# Minibinder Variants Against a Tail Fiber Assembly Protein

The target is a tail fiber assembly protein from Enterobacteriaceae.

Target sequence: MKYFTSDPVGLYDSEITSCIPAFAVEISDEKYLELIAGQEMGKRIMSDGSGLPVLMDEPEPTADESAAIIVAQQTYLRTVADNEIAWRQDAVDAGIATDEEMSDLTAWRRYRVLLMRIDTSDIQNIIWPEPPKK

Starting binder sequence: SELTEEERRAHAENRREMKKAADILFDVFSEVVKNMPEPEKFKALFRNDLKQSIENGPTVTWQGLIDIFARAIKEAIRFAEAQ

Predicted starting complex, target first:
Amino acid sequence: MKYFTSDPVGLYDSEITSCIPAFAVEISDEKYLELIAGQEMGKRIMSDGSGLPVLMDEPEPTADESAAIIVAQQTYLRTVADNEIAWRQDAVDAGIATDEEMSDLTAWRRYRVLLMRIDTSDIQNIIWPEPPKK
Amino acid sequence: SELTEEERRAHAENRREMKKAADILFDVFSEVVKNMPEPEKFKALFRNDLKQSIENGPTVTWQGLIDIFARAIKEAIRFAEAQ
């Protein structure tokens, strides 16, 4: 069974979750798939005046919005890299690092440097480096 | 078609990993909005959207979480500019 809520906007599948708001309205499987497919094409799911789902075009982000998104993504990726570096450095400091952990430490450090070199002011041409495999 | 046991395990593991990503995104969002009007309102809305995607959505991807983050930022900035 598929369900929709209008405030906040939400889609539910009873085969995935049992925690469905009591005020949710049932929608067909066809409508659910249509909404998911539209979202994957970059449209936004909204509620119409009757509390039913519709797909709307997503407006282009402003420069300020784009900048905030880029900074957020850079911060997230840096945080991941910091975490992967920290425990491997601990292993090195404790004298128990494996050869793989030492190699990965070097790779994560290189990755973090590349992240911090990204020119976040050139929002049209951002190329995100590939993280080490892990 | 029906989900195999391997597909169910993969889905559960992906959801677990995306919860970790969502926690980090929430902390980043909190820093971005802390000096904007009504930061707790926008944090609560963003937290709900993350929960929707991870717990109730059909498929959770990093790009999906970034799209949610982007929309939440847009709403907070537009609200701040309307003040």

All structures and binding effects here are computed predictions, not measurements.

## K51D/G57N/D67N

Once K51D/G57N/D67N is made, the predicted interaction with the target is greatly strengthened. In the binder's loop, G57 only grazes the target, whereas N57 rests on target I36 and hydrogen-bonds to E40. On binder helix 3, N67 replaces an unengaged aspartate, bonding to target E40's backbone and touching G42. Binder position 51 makes no stable contact either way. The asparagines plausibly explain the gain, though neither is isolated. This mutant becomes the parent, the design that receives further edits.

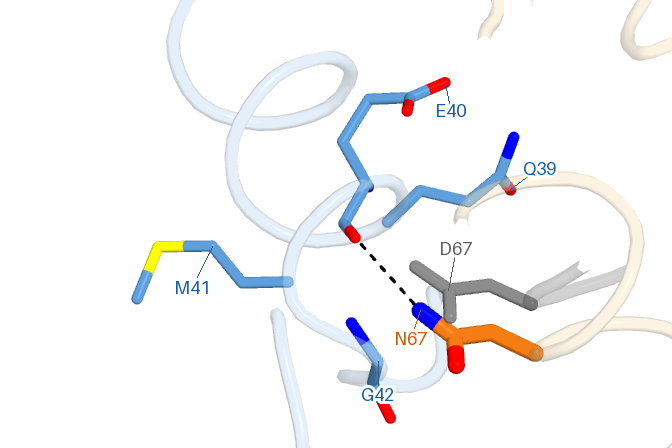
D67N near target E40 and G42, with the old side chain gray, the new one orange and target residues blue. Throughout, dashed lines are the polar contacts of just the one model drawn; a bond that most other predictions lack is treated as absent in the text.

## N67Q/K74H

Introducing N67Q/K74H sharply decreases predicted affinity. On helix 3, the longer Q67 still touches target G42 but loses the backbone hydrogen bond to E40. Binder H74 trades lysine's salt bridge with target E65 for a hydrogen bond. Either loss could matter, and the parent stays.

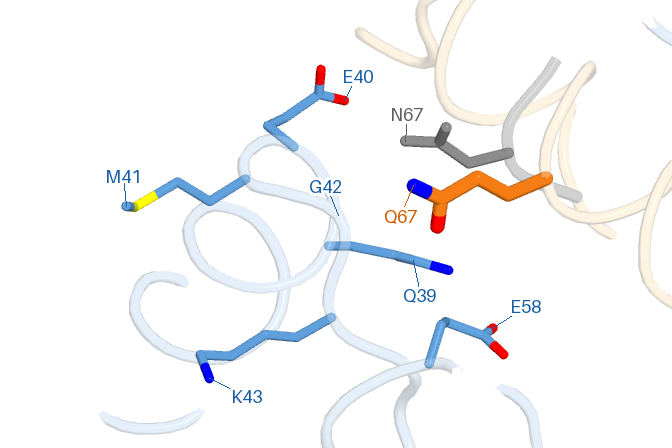
N67Q beside target E40 and G42.

## P58M

P58M is a large loss for modelled binding and is dropped. The loop proline has no stable target contact; methionine reaches target I16, but binder N67 loses its hold on target E40 and G42. Proline's rigidity may help position the neighboring helix.

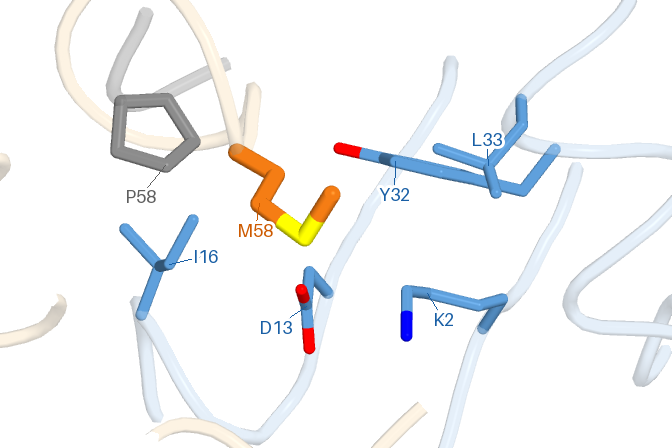
P58M near target I16 and Y32.

## K74N

The K74N mutant's predicted affinity is far lower than the parent's. Asparagine still touches target E65 and hydrogen-bonds to it, but cannot form a salt bridge. This single edit suggests that positive charge matters here, which also fits the mostly neutral histidine tried earlier. The parent keeps K74.

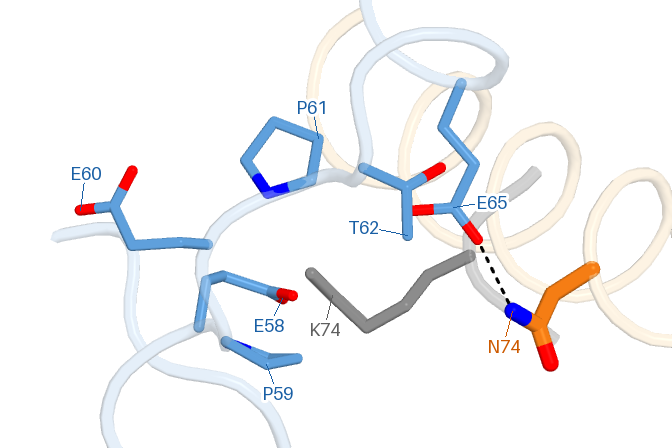
K74N beside target E58 and E65.

## L25F/N57L

With L25F/N57L, the computed interaction is badly undermined. On helix 1, F25 gains contact with target Y76. In the loop, L57 lies against target I36, A37 and E40, but gives up the E40 hydrogen bond. Covering a carboxylate with a nonpolar group may be costly, though the edits cannot be separated. Neither is kept.

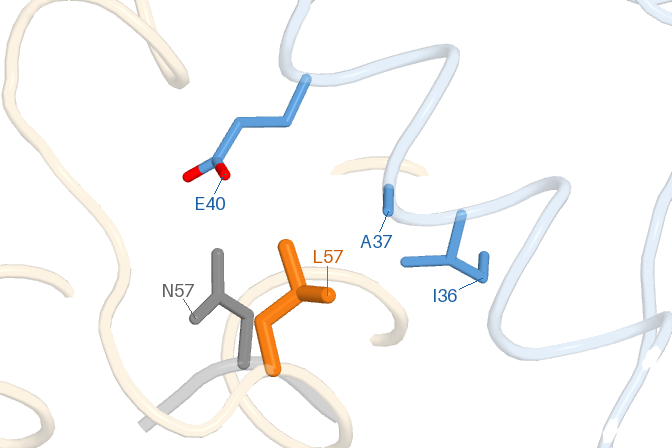
N57L near target I36, A37 and E40, with the old binder laid onto the new pose.

## I24W/S53T

Introducing I24W/S53T greatly reduces expected affinity, so the parent stands. Its I24, on helix 1, nestles against target T75, Y76 and T79, while its S53, on helix 2, skims target Q39. The mutant cannot be placed reliably, leaving no new contacts to interpret. Tryptophan may simply be too bulky.

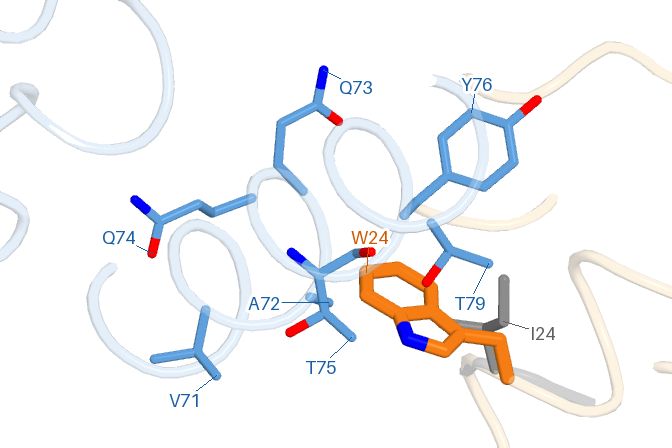
I24W near target T75, Y76 and T79, with the mutant laid onto the parent's pose.

## N56M/R71E

N56M/R71E counts as a loss for predicted binding and is set aside. On helix 2, M56 exchanges hydrogen bonds to target L11 and Y32 for packing against Y32, L33 and I36. On helix 3, E71 relieves a like-charge pairing with target R44 but creates another with E58. Which edit does the harm is unresolved.

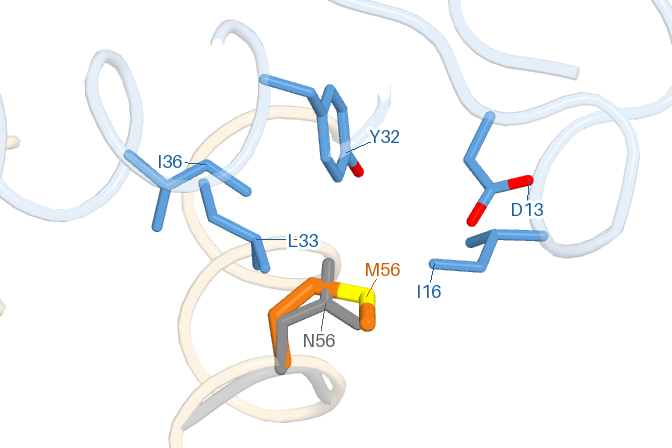
N56M near target Y32, L33 and I36, with the old binder superimposed on the new pose.

## A21K/I24Y/N56H

Compared with the parent, A21K/I24Y/N56H has much lower computed affinity. Binder K21 touches target Y76 as alanine does, while binder Y24 loses target T75. Binder H56 leaves target L11 and hydrogen-bonds to D13 and Y32. All three side chains grow, so crowding is a possible cause. The parent is unchanged.

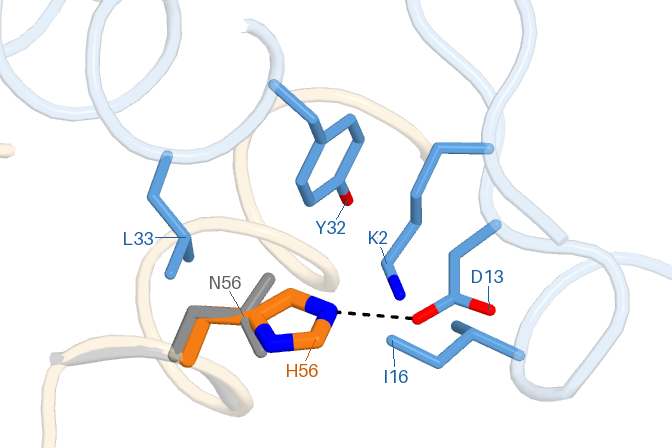
N56H near target D13 and Y32, with the old binder laid onto the new pose.

## I24H/V28S/V32M

Once I24H/V28S/V32M is made, the predicted interaction is severely weakened. Binder H24 and S28 both lose target T75, and the serine only brushes A72, although binder M32 now reaches target A68. Polar replacements probably suit this hydrophobic face of helix 1 poorly. None of the edits carries forward.

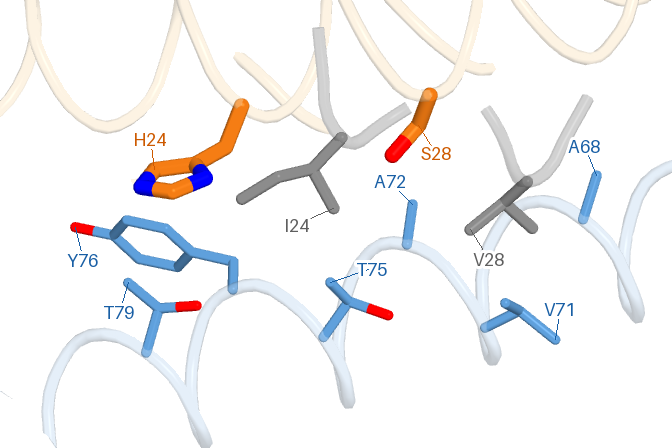
I24H and V28S facing target A72, T75, Y76 and T79.

## E55L/N67K

Introducing E55L/N67K lowers modelled affinity. On helix 2, L55 sits more firmly against target I16. Binder K67 shifts the backbone hydrogen bond from target E40 to M41 and keeps G42. These contacts do not readily explain the decline, and the parent remains.

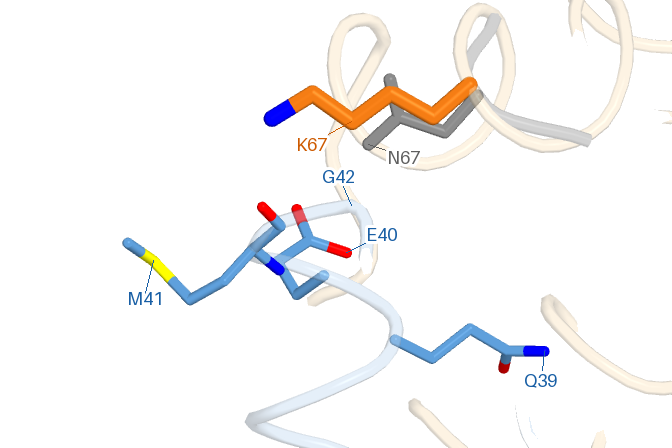
N67K beside target E40, M41 and G42.

## I66M

I66M is a loss for predicted binding and is discarded. Methionine extends this helix 3 contact from target I69 to A72 and Q73. Meanwhile, binder N57 loses target I36, and binder T61 loses its bond to target E40. The longer side chain may shift how the binder sits.

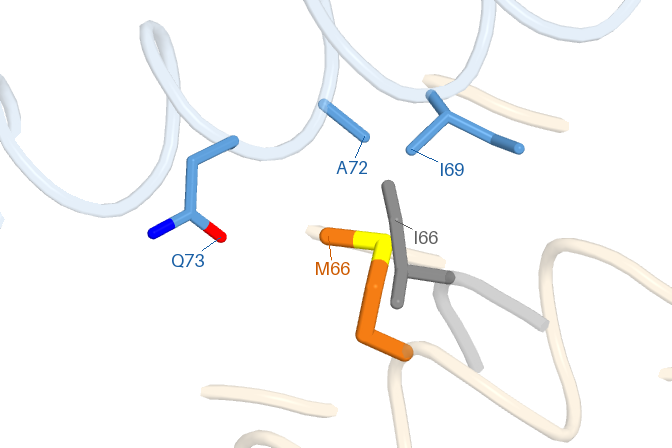
I66M against target I69, A72 and Q73.

## N56A

The N56A mutant's predicted affinity is higher than the parent's. Alanine gives up asparagine's hydrogen bonds and settles against target Y32 and I36, while binder N48 takes over bonding to target L11's backbone. A small residue may let helix 2 seat better, consistent with the poorer mutants carrying methionine or histidine here. This becomes the parent.

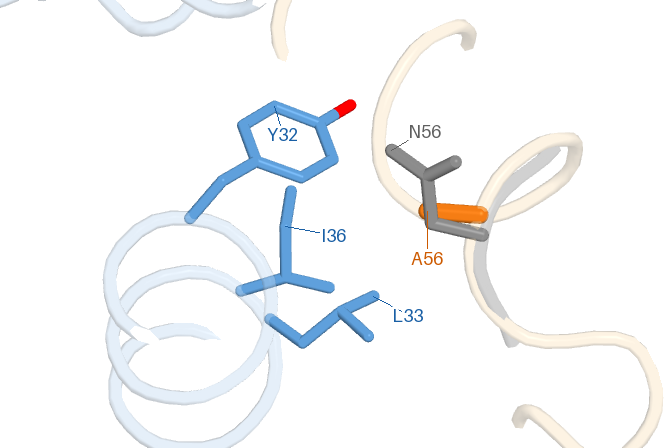
N56A near target Y32 and I36, with the old binder superimposed on the new pose.

## W62E/A70F

With W62E/A70F on helix 3, the computed interaction is strengthened. Binder E62 retains tryptophan's packing and hydrogen bonding with target Y76 but loses L77. Binder F70 keeps target I69 and adds Q73. The ring's broader coverage may help, but neither edit is tested alone. Both pass into the new parent.

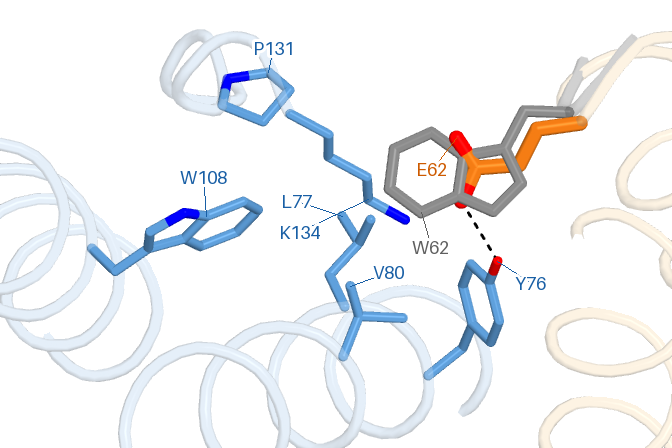
W62E beside target Y76 and L77.

## N48R/Q52I/K74R

Introducing N48R/Q52I/K74R leaves predicted affinity about unchanged. Binder R48 bonds to target V9 and Y12 instead of L11, and binder I52 forfeits hydrogen bonds to target D13 and Y32. Binder R74 stays positive, bridging to target E65 as well as E58. Gains and losses may cancel, and the parent is retained.

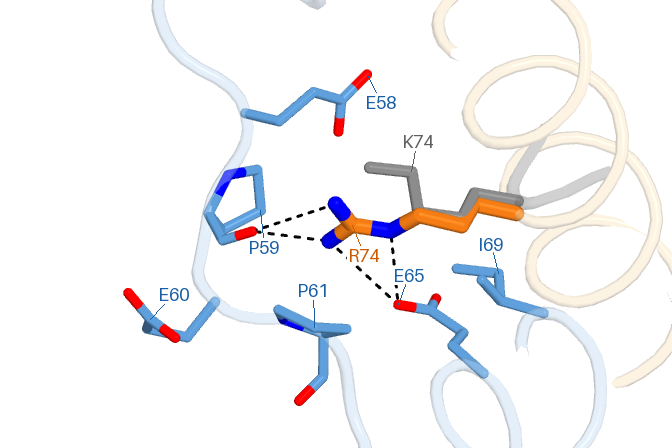
K74R among target E58, P59, P61 and E65.

## A56G

A56G is essentially a non-event for modelled binding. Glycine loses alanine's packing against target Y32 and I36, suggesting that smallness matters more here than those contacts. The parent keeps alanine.

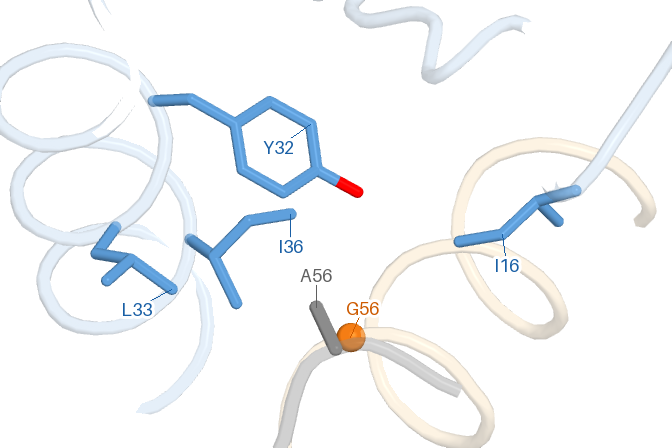
A56G near target Y32 and I36.

## N67I

The N67I mutant's expected affinity is about the same as the parent's. Isoleucine lies against target E40 and M41 without asparagine's backbone hydrogen bond, so packing can apparently substitute for that bond. The edit is not adopted.

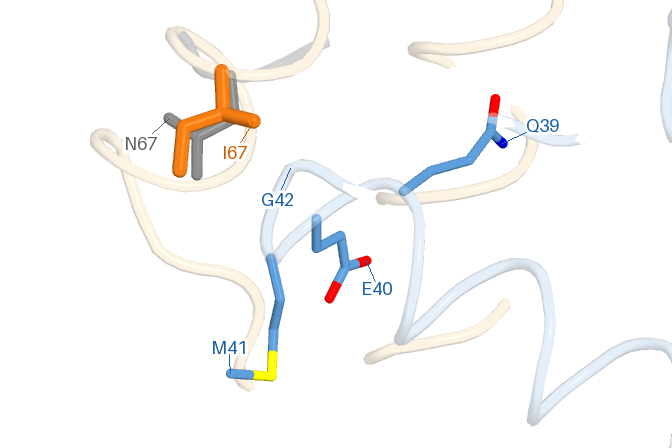
N67I beside target E40 and M41.

## The best design and what the target wants

The best design combines K51D/N56A/G57N/W62E/D67N/A70F. It has a confidently modelled interface and is predicted to bind far better than the start.

Final sequence: SELTEEERRAHAENRREMKKAADILFDVFSEVVKNMPEPEKFKALFRNDLDQSIEANPTVTEQGLINIFFRAIKEAIRFAEAQ

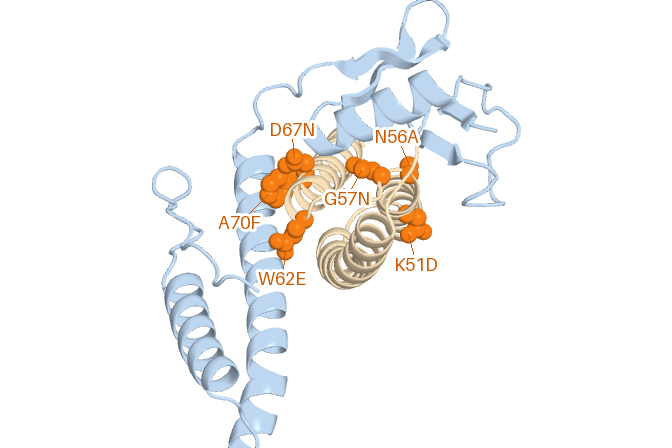
The final complex, with the target pale blue, the binder pale orange and side chains that differ from the start as orange spheres.

The predictions favor aliphatic side chains at binder positions 24 and 28, against the target helix bearing A72, T75, Y76 and T79. They favor a small residue at binder 56, beside target Y32 and I36, and a positive charge at binder 74, facing target E58 and E65. Near target E40, they support binder N57, with either asparagine or isoleucine at 67. Binder E62 and F70 are favored as a pair, meeting target Y76, I69 and Q73.

Single edits argue against methionine at binder 58 or 66 and against removing the charge at 74. Combined edits warn, less conclusively, against rings at 24, serine at 28, bulk at 56 and leucine at 57.